# A minibinder against an Asgard UBC domain

Our target is a UBC core domain-containing protein from the Asgard archaea. The site combines a stretch of helix with a loop from much later in the chain.

Target sequence: MSWEEGKELFKNHIADIIVRQSYKEWKLIDENDLTKGMYSTTTWRDGKTRVTEMTFNAGYPEMPPIIKVIPKPNNPCFDSEGYLHFAEFKSKLVWNRYKDHLNPLIYLIDELYSKYGLDLFFDLD

Starting binder, 76 residues: SLSPKTKKKLALETGKVDAKIVQKKHPDNKTAAKIAKLLDEEQKELDAGTETDKEIEKDVFVILDALRSLQKINLQ

In silico complex, binder last:
Amino acid sequence: MSWEEGKELFKNHIADIIVRQSYKEWKLIDENDLTKGMYSTTTWRDGKTRVTEMTFNAGYPEMPPIIKVIPKPNNPCFDSEGYLHFAEFKSKLVWNRYKDHLNPLIYLIDELYSKYGLDLFFDLD
Amino acid sequence: SLSPKTKKKLALETGKVDAKIVQKKHPDNKTAAKIAKLLDEEQKELDAGTETDKEIEKDVFVILDALRSLQKINLQ
């Protein structure tokens, strides 16, 4: 898939999420450029409020989106700048499992939050 | 926050891409063809500019339901 086709597909996946009530905590980074993606502000178990950003990555959808969390989570999957390092397709957080779904970002959000021990909590206030 | 008109525009853009993918994979699927027609009709209504915000919000719900159906077909 070309860079241009992957870019358009990513924009459609972002648009799909943004219109859903179930994901109302996610907001566009830039309403005029959907490739900049979306962000969510949540309070984590450590009491810290963090911003999670999900942005376009060249090679999408074969490659996962770029995910950055600010401030950096206390979890070895995040590097010193807060970027999530996806494991290869054999690991616990496997992008390849979901890349063939019509919108794999939905499953990625759910997996990041619940299944692999990443401490993404939505603000329950 | 997104206006109802913007929500419908985005939902339609998503649906058109998804319908194309599903119809390519399952060219004889009658439900996917019906959804493609629904999306075309909803786009024409949006372009006409005659809908109220309340009507547009109902349309968004219908379109999002259609997207769930397309995903079900995609997994066949």
């Amino acid at each position: 898939m070309s860079w241009e086709e992957g870019k358009e597909l990513f924009k459609n996946h972002i648009a799909d999420i943004i219109v859903r009530q179930s994901y109302k905590e996610w907001k566009l980074i830039d309403e005029n450029d959907l490739t900049k993606g979306m962000y969510s502000t949540t309070t984590w178990r450590d009491g810290k409020t963090r911003v999670t950003e999900m942005t376009f990555n060249a090679g999408y959808p074969e490659m996962p989106p770029i995910i950055k969390v600010i401030p950096k989570p206390n979890n070895p999957c995040f590097d010193s700048e807060g970027y999530l390092h996806f494991a290869e397709f054999k690991s616990k957080l496997v992008w390849n499992r979901y890349k063939d779904h019509l919108n794999p970002l939905i499953y990625l959000i759910d997996e990041l939050y619940s299944k692999y021990g990443l401490d993404l909590f939505f603000d329950l206030d | 926050s997104l206006s109802p008109k913007t929500k419908k525009k985005l939902a339609l853009e998503t649906g058109k891409v998804d319908a194309k993918i599903v119809q390519k994979k399952h060219p004889d699927n009658k439900t996917a063809a019906k959804i493609a027609k629904l999306l075309d009709e909803e786009q024409k209504e949006l372009d006409a500019g005659t809908e109220t915000d309340k009507e547009i919000e109902k349309d968004v719900f219908v379109i999002l339901d259609a997207l769930r159906s397309l995903q079900k077909i995609n997994l066949q």

I give binder residues by position; a letter with a number always means a target residue. The binder's first and third helices face the target from N12 to R20 and around L102. The structures are computed, and every gain, loss or tie you will hear about is likewise an estimate, never a measurement.

## Around the L102 loop

We begin with D to E at position 18, which is predicted to diminish binding. The aspartate rests against L102 in the first helix. Glutamate adds just one carbon, but the model no longer places the binder reliably, so contacts cannot tell us why.

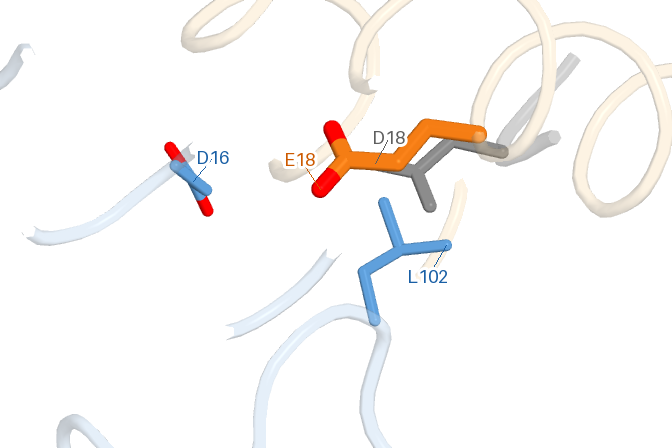
D to E at position 18 beside D16 and L102, with the old side chain gray, the new one orange and target residues blue. Throughout, dashed lines are the polar contacts of just the one model drawn; the text follows the consensus of the predictions, so the two can differ.

Q to E at position 71, in the third helix, is predicted to boost binding greatly. Glutamine touches L102 and hydrogen-bonds to its backbone. Glutamate keeps both contacts, leans on H101 and adds a hydrogen bond to Y107, plausibly because a carboxylate is the stronger acceptor. This becomes the current lead.

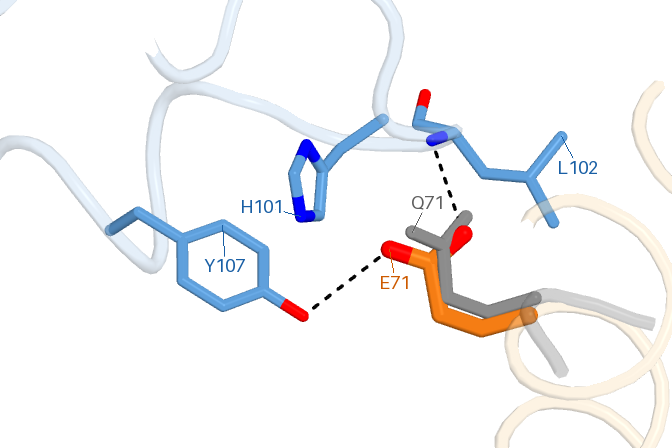
Q to E at position 71, with H101, L102 and Y107.

Now take D to T at position 18, V to M at position 22 and L to F at position 70. This design is far less likely to bind, by the model. The original residues all meet L102, position 70 only faintly. The variant has no dependable pose, and we cannot single out a culprit.

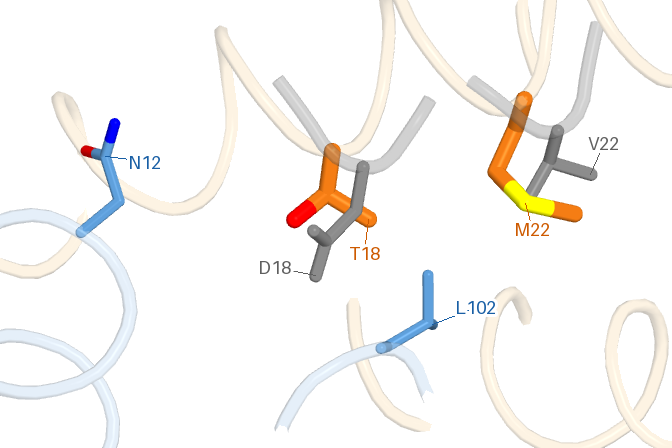
D to T at position 18 and V to M at position 22, with N12 and L102.

With L to F at position 75, predicted binding diminishes. Either side chain lies against H101, so the ring finds no new partner, while position 64 loses touch with V19. Perhaps the extra bulk shifts the third helix.

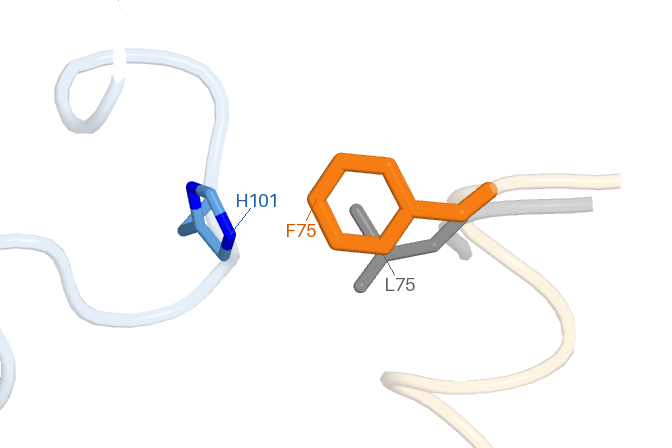
L to F at position 75, with H101.

## Along the binder's two contacting helices

V to G at position 17 makes binding less likely, by the model. Valine covers N12, whereas glycine makes no lasting contact. Glycine also favors helices poorly, which may add to the cost.

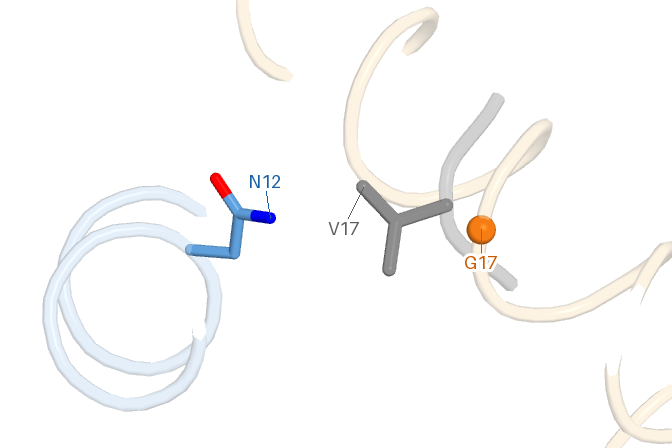
V to G at position 17, with N12.

L to G at position 64 leaves predicted binding about unchanged, and the current lead stays. Leucine's contacts with V19 and R20 vanish, as does the close approach of the aspartate at position 18 to the like-charged D16. Either these effects offset each other or the leucine contributes little.

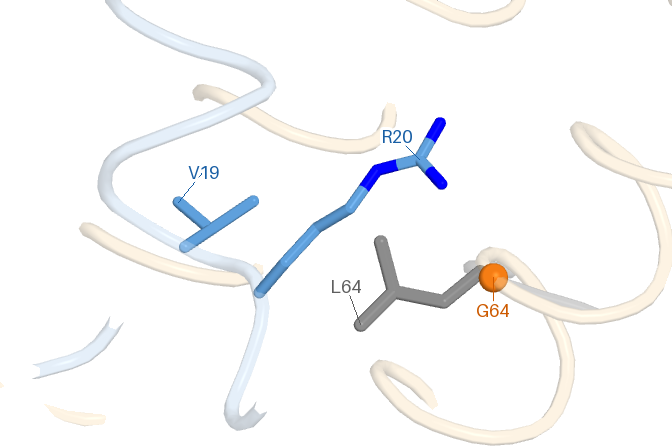
L to G at position 64, with V19 and R20.

The next step, N to P at position 74, is predicted to diminish binding sharply. Asparagine touches L102 and hydrogen-bonds to the backbone of D100; proline does neither. The glutamate at position 71 also leaves L102 and Y107, pairing with R20 but approaching D16. Proline probably distorts the helix that presents both residues.

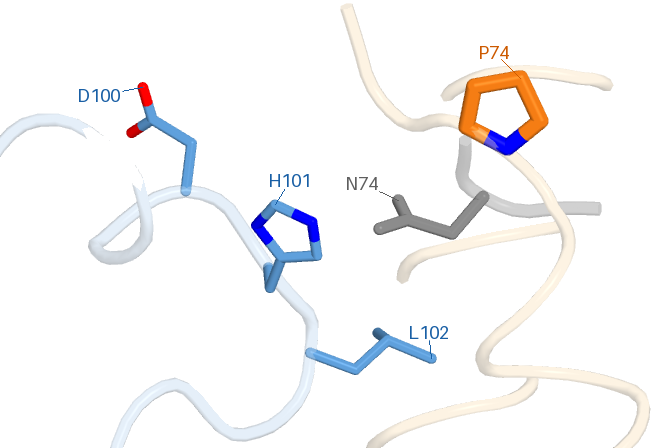
N to P at position 74, with D100, H101 and L102.

After D to L at position 18, the design is much less likely to bind, by the model. Leucine still meets L102 and removes an acid from beside D16, so the contacts do not explain the loss. Hydrophobicity alone appears insufficient here.

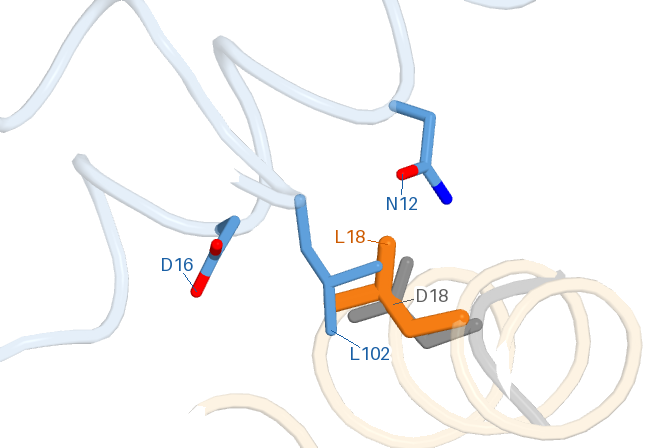
D to L at position 18, with N12, D16 and L102.

## Facing N12 and D16

Here we combine D to Y at position 18, L to K at position 67 and L to F at position 75. Together they are predicted to boost binding. Where aspartate offered L102 contact and a like charge near D16, tyrosine spans H13, D16 and L102, and hydrogen-bonds to D16 and N103. Lysine turns a glancing contact into a salt bridge with D16, although it lies near the positive R20. Position 75 stays on H101. We cannot divide the credit from this step, and all three replacements enter the current lead.

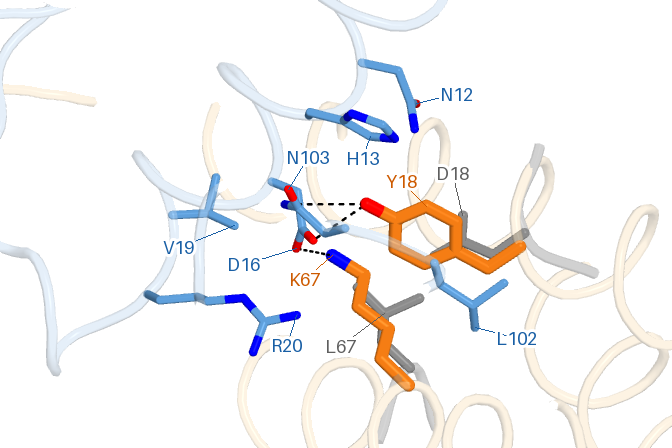
D to Y at position 18 and L to K at position 67, with target residues including H13, D16, R20, L102 and N103.

Consider Y to D at position 18, K to S at position 34 and N to H at position 74. The model makes this combination less likely to bind. Position 34 stays off the interface, and histidine preserves asparagine's contacts with D100 and L102. Aspartate gives up tyrosine's hydrogen bonds and faces D16 again, making it the suspect, though it is not isolated.

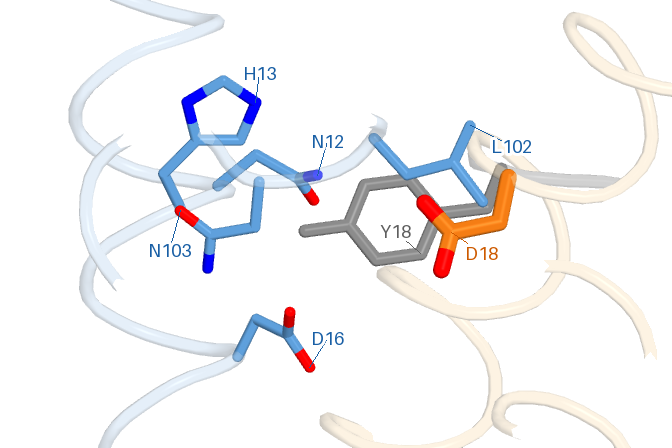
Y to D at position 18, with N12, H13, D16, L102 and N103.

Another step joins Y to D at position 18 with L to F at position 64 and E to Q at position 71, and predicted binding diminishes. Phenylalanine adds V19 to leucine's contact with R20, and glutamine holds the loop much as glutamate does in the current lead. Again the visible loss centers on tyrosine's contacts, with other replacements clouding the cause.

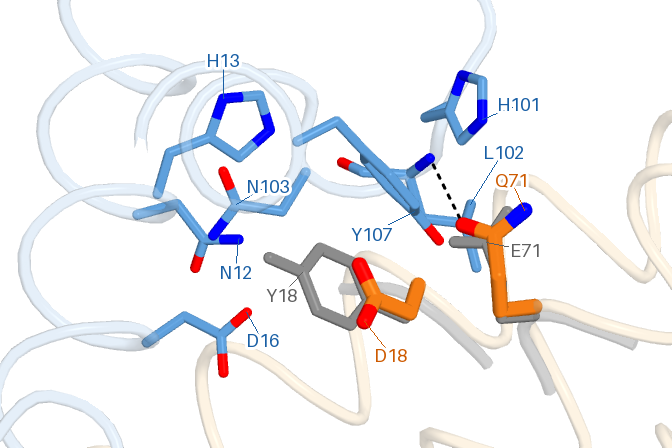
Y to D at position 18 and E to Q at position 71, with target residues including D16, H101, L102 and N103.

V to I at position 17 is predicted to diminish binding. Isoleucine, like valine, reaches only N12, and the neighboring tyrosine loses its hydrogen bond to N103. The added carbon seems to disturb a neighbor without gaining a partner.

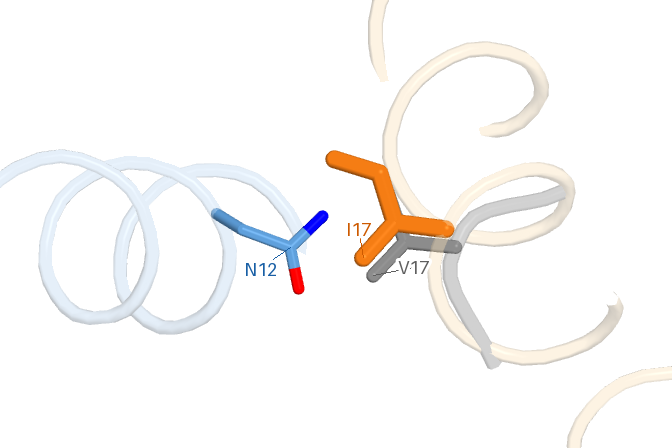
V to I at position 17, with N12.

V to F at position 17 gives a design more likely to bind, by the model. The ring keeps N12 and extends to L9, while position 71 gains a hydrogen bond to H101. Reaching that hydrophobic leucine may be what distinguishes it from valine and isoleucine. The current lead takes on the phenylalanine.

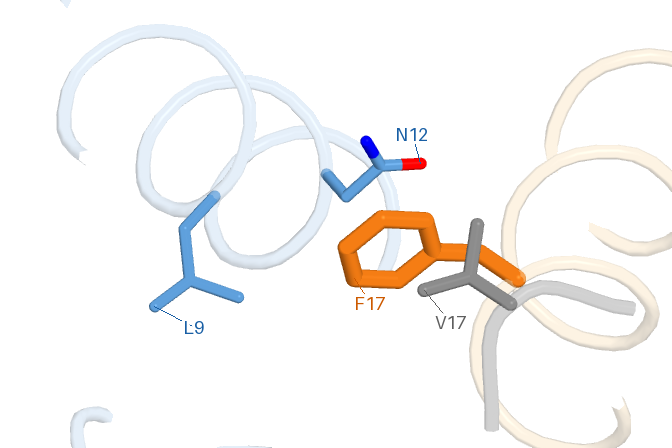
V to F at position 17, with L9 and N12.

## From V19 across to the loop

Next come K to D at position 7, A to P at position 11 and L to Y at position 64, jointly predicted to diminish binding. Aspartate drops lysine's contact with V19, proline moves closer to V19, and tyrosine keeps leucine's contact with R20. Position 2 also leaves I18. A proline inside the first helix could be responsible, but so could the lost packing.

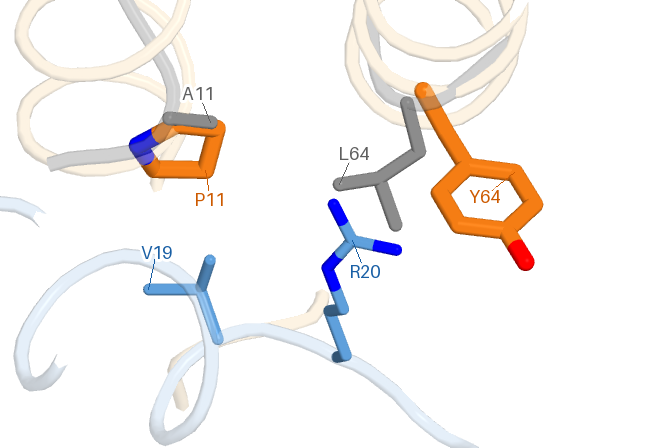
L to Y at position 64 and A to P at position 11, with V19 and R20.

With K to V at position 7, F to L at position 17 and F to L at position 75, predicted binding holds roughly steady. V19 and H101 keep their partners, but position 17 no longer reaches L9. Elsewhere, contacts with I18 and N103 give way to ones with L28, L34 and Y107. Gains may balance losses, and we keep the current lead.

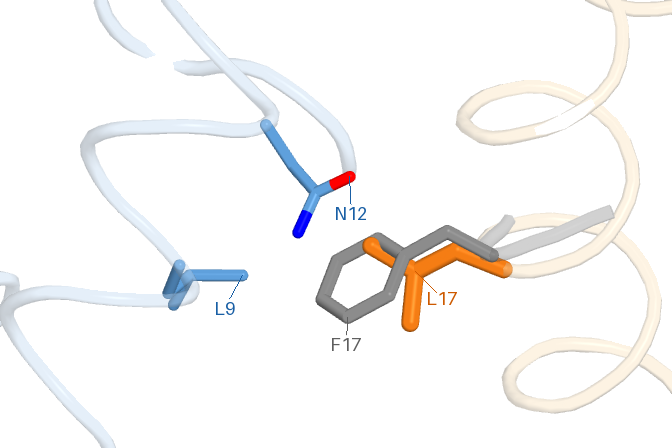
F to L at position 17, with L9 and N12.

L to I at position 10 leaves the design about as likely to bind, by the model. Isoleucine retains V19 and adds A15, suggesting that either hydrophobic shape suits this patch. The leucine stays.

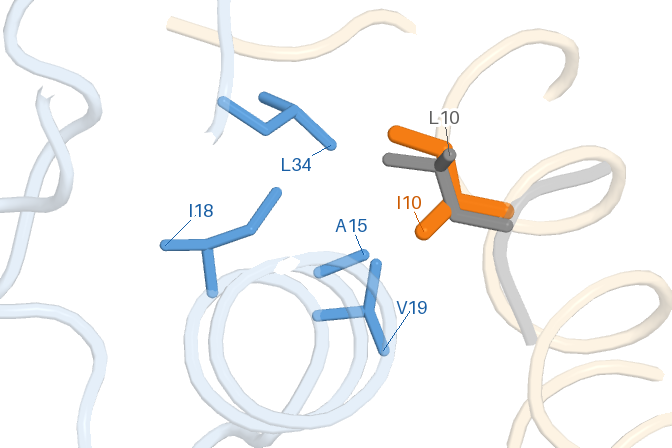
L to I at position 10, with A15, I18, V19 and L34.

Y to D at position 18, now on its own, is predicted to diminish binding. Aspartate keeps L102 but loses H13 and the hydrogen bonds to D16 and N103, and sets its charge beside D16. The lysine at position 67 also stops packing against D16. This step shows that tyrosine itself contributes to the prediction.

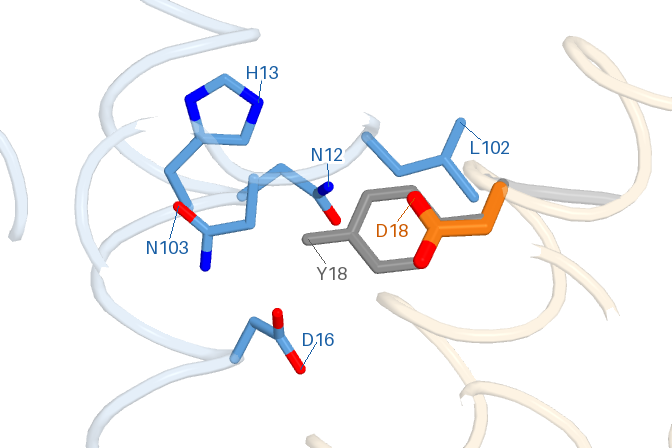
Y to D at position 18, with N12, H13, D16, L102 and N103.

For I to Y at position 21, the model finds binding less likely. Both residues touch L102, but with tyrosine, position 64 leaves R20 and position 71 loses its hydrogen bond to H101. The larger ring may nudge the binder out of alignment.

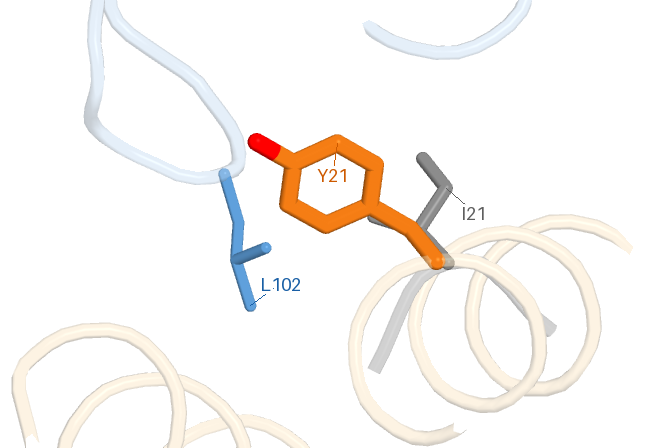
I to Y at position 21, with L102.

E to Y at position 71 is predicted to diminish binding severely. Tyrosine hydrogen-bonds to D16 and R20 and touches L102, N103 and I106, but abandons glutamate's hydrogen bonds to H101 and the L102 backbone. Positions 64 and 67 lose packing too. The new contacts apparently cannot replace that hold on the loop.

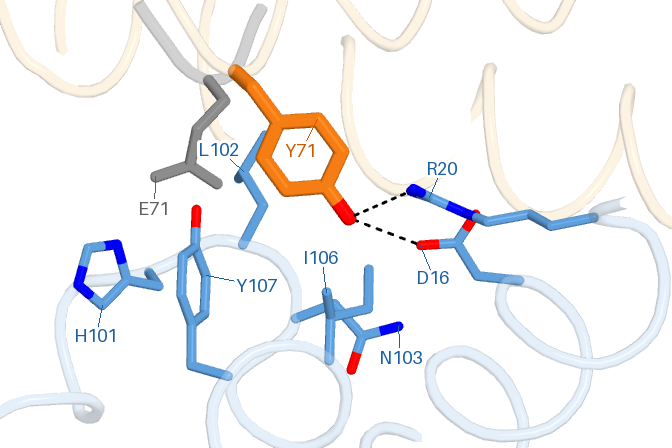
E to Y at position 71, with target residues including D16, R20, H101, L102 and N103.

## What this surface wants

The best design carries F at position 17, Y at 18, K at 67, E at 71 and F at 75. By the model, it is far more likely to bind than the starting design, and its interface is confidently predicted.

Its sequence: SLSPKTKKKLALETGKFYAKIVQKKHPDNKTAAKIAKLLDEEQKELDAGTETDKEIEKDVFVILDAKRSLEKINFQ

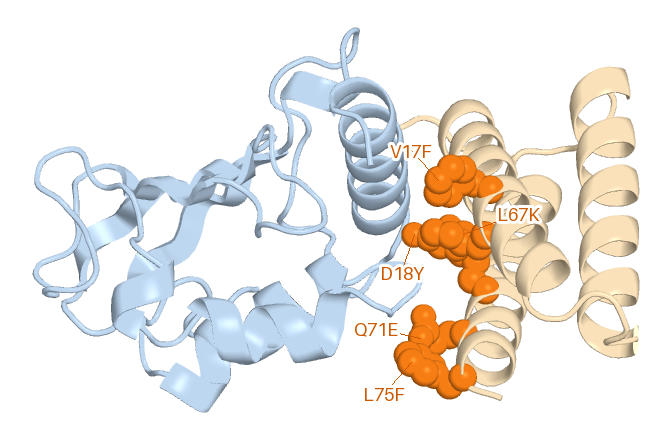
The final complex, with the target pale blue, the binder pale orange and side chains that differ from the start as orange spheres.

The predictions favor a binder that surrounds L102 and hydrogen-bonds to its loop. Glutamate suits position 71, asparagine at position 74 reaches the D100 backbone, and compact hydrophobic residues at positions 21 and 22 cover L102.

Toward the target's helix, they favor tyrosine at position 18, combining a broad ring with hydrogen bonding, and phenylalanine at position 17 to reach L9. Lysine at position 67 complements D16, though neither it nor phenylalanine at position 75 shows a benefit alone. Positions 10 and 64 look more forgiving.

The predictions argue against acids or leucine at position 18, glycine or isoleucine at position 17, tyrosine at position 21 or 71, and proline within the contacting helices.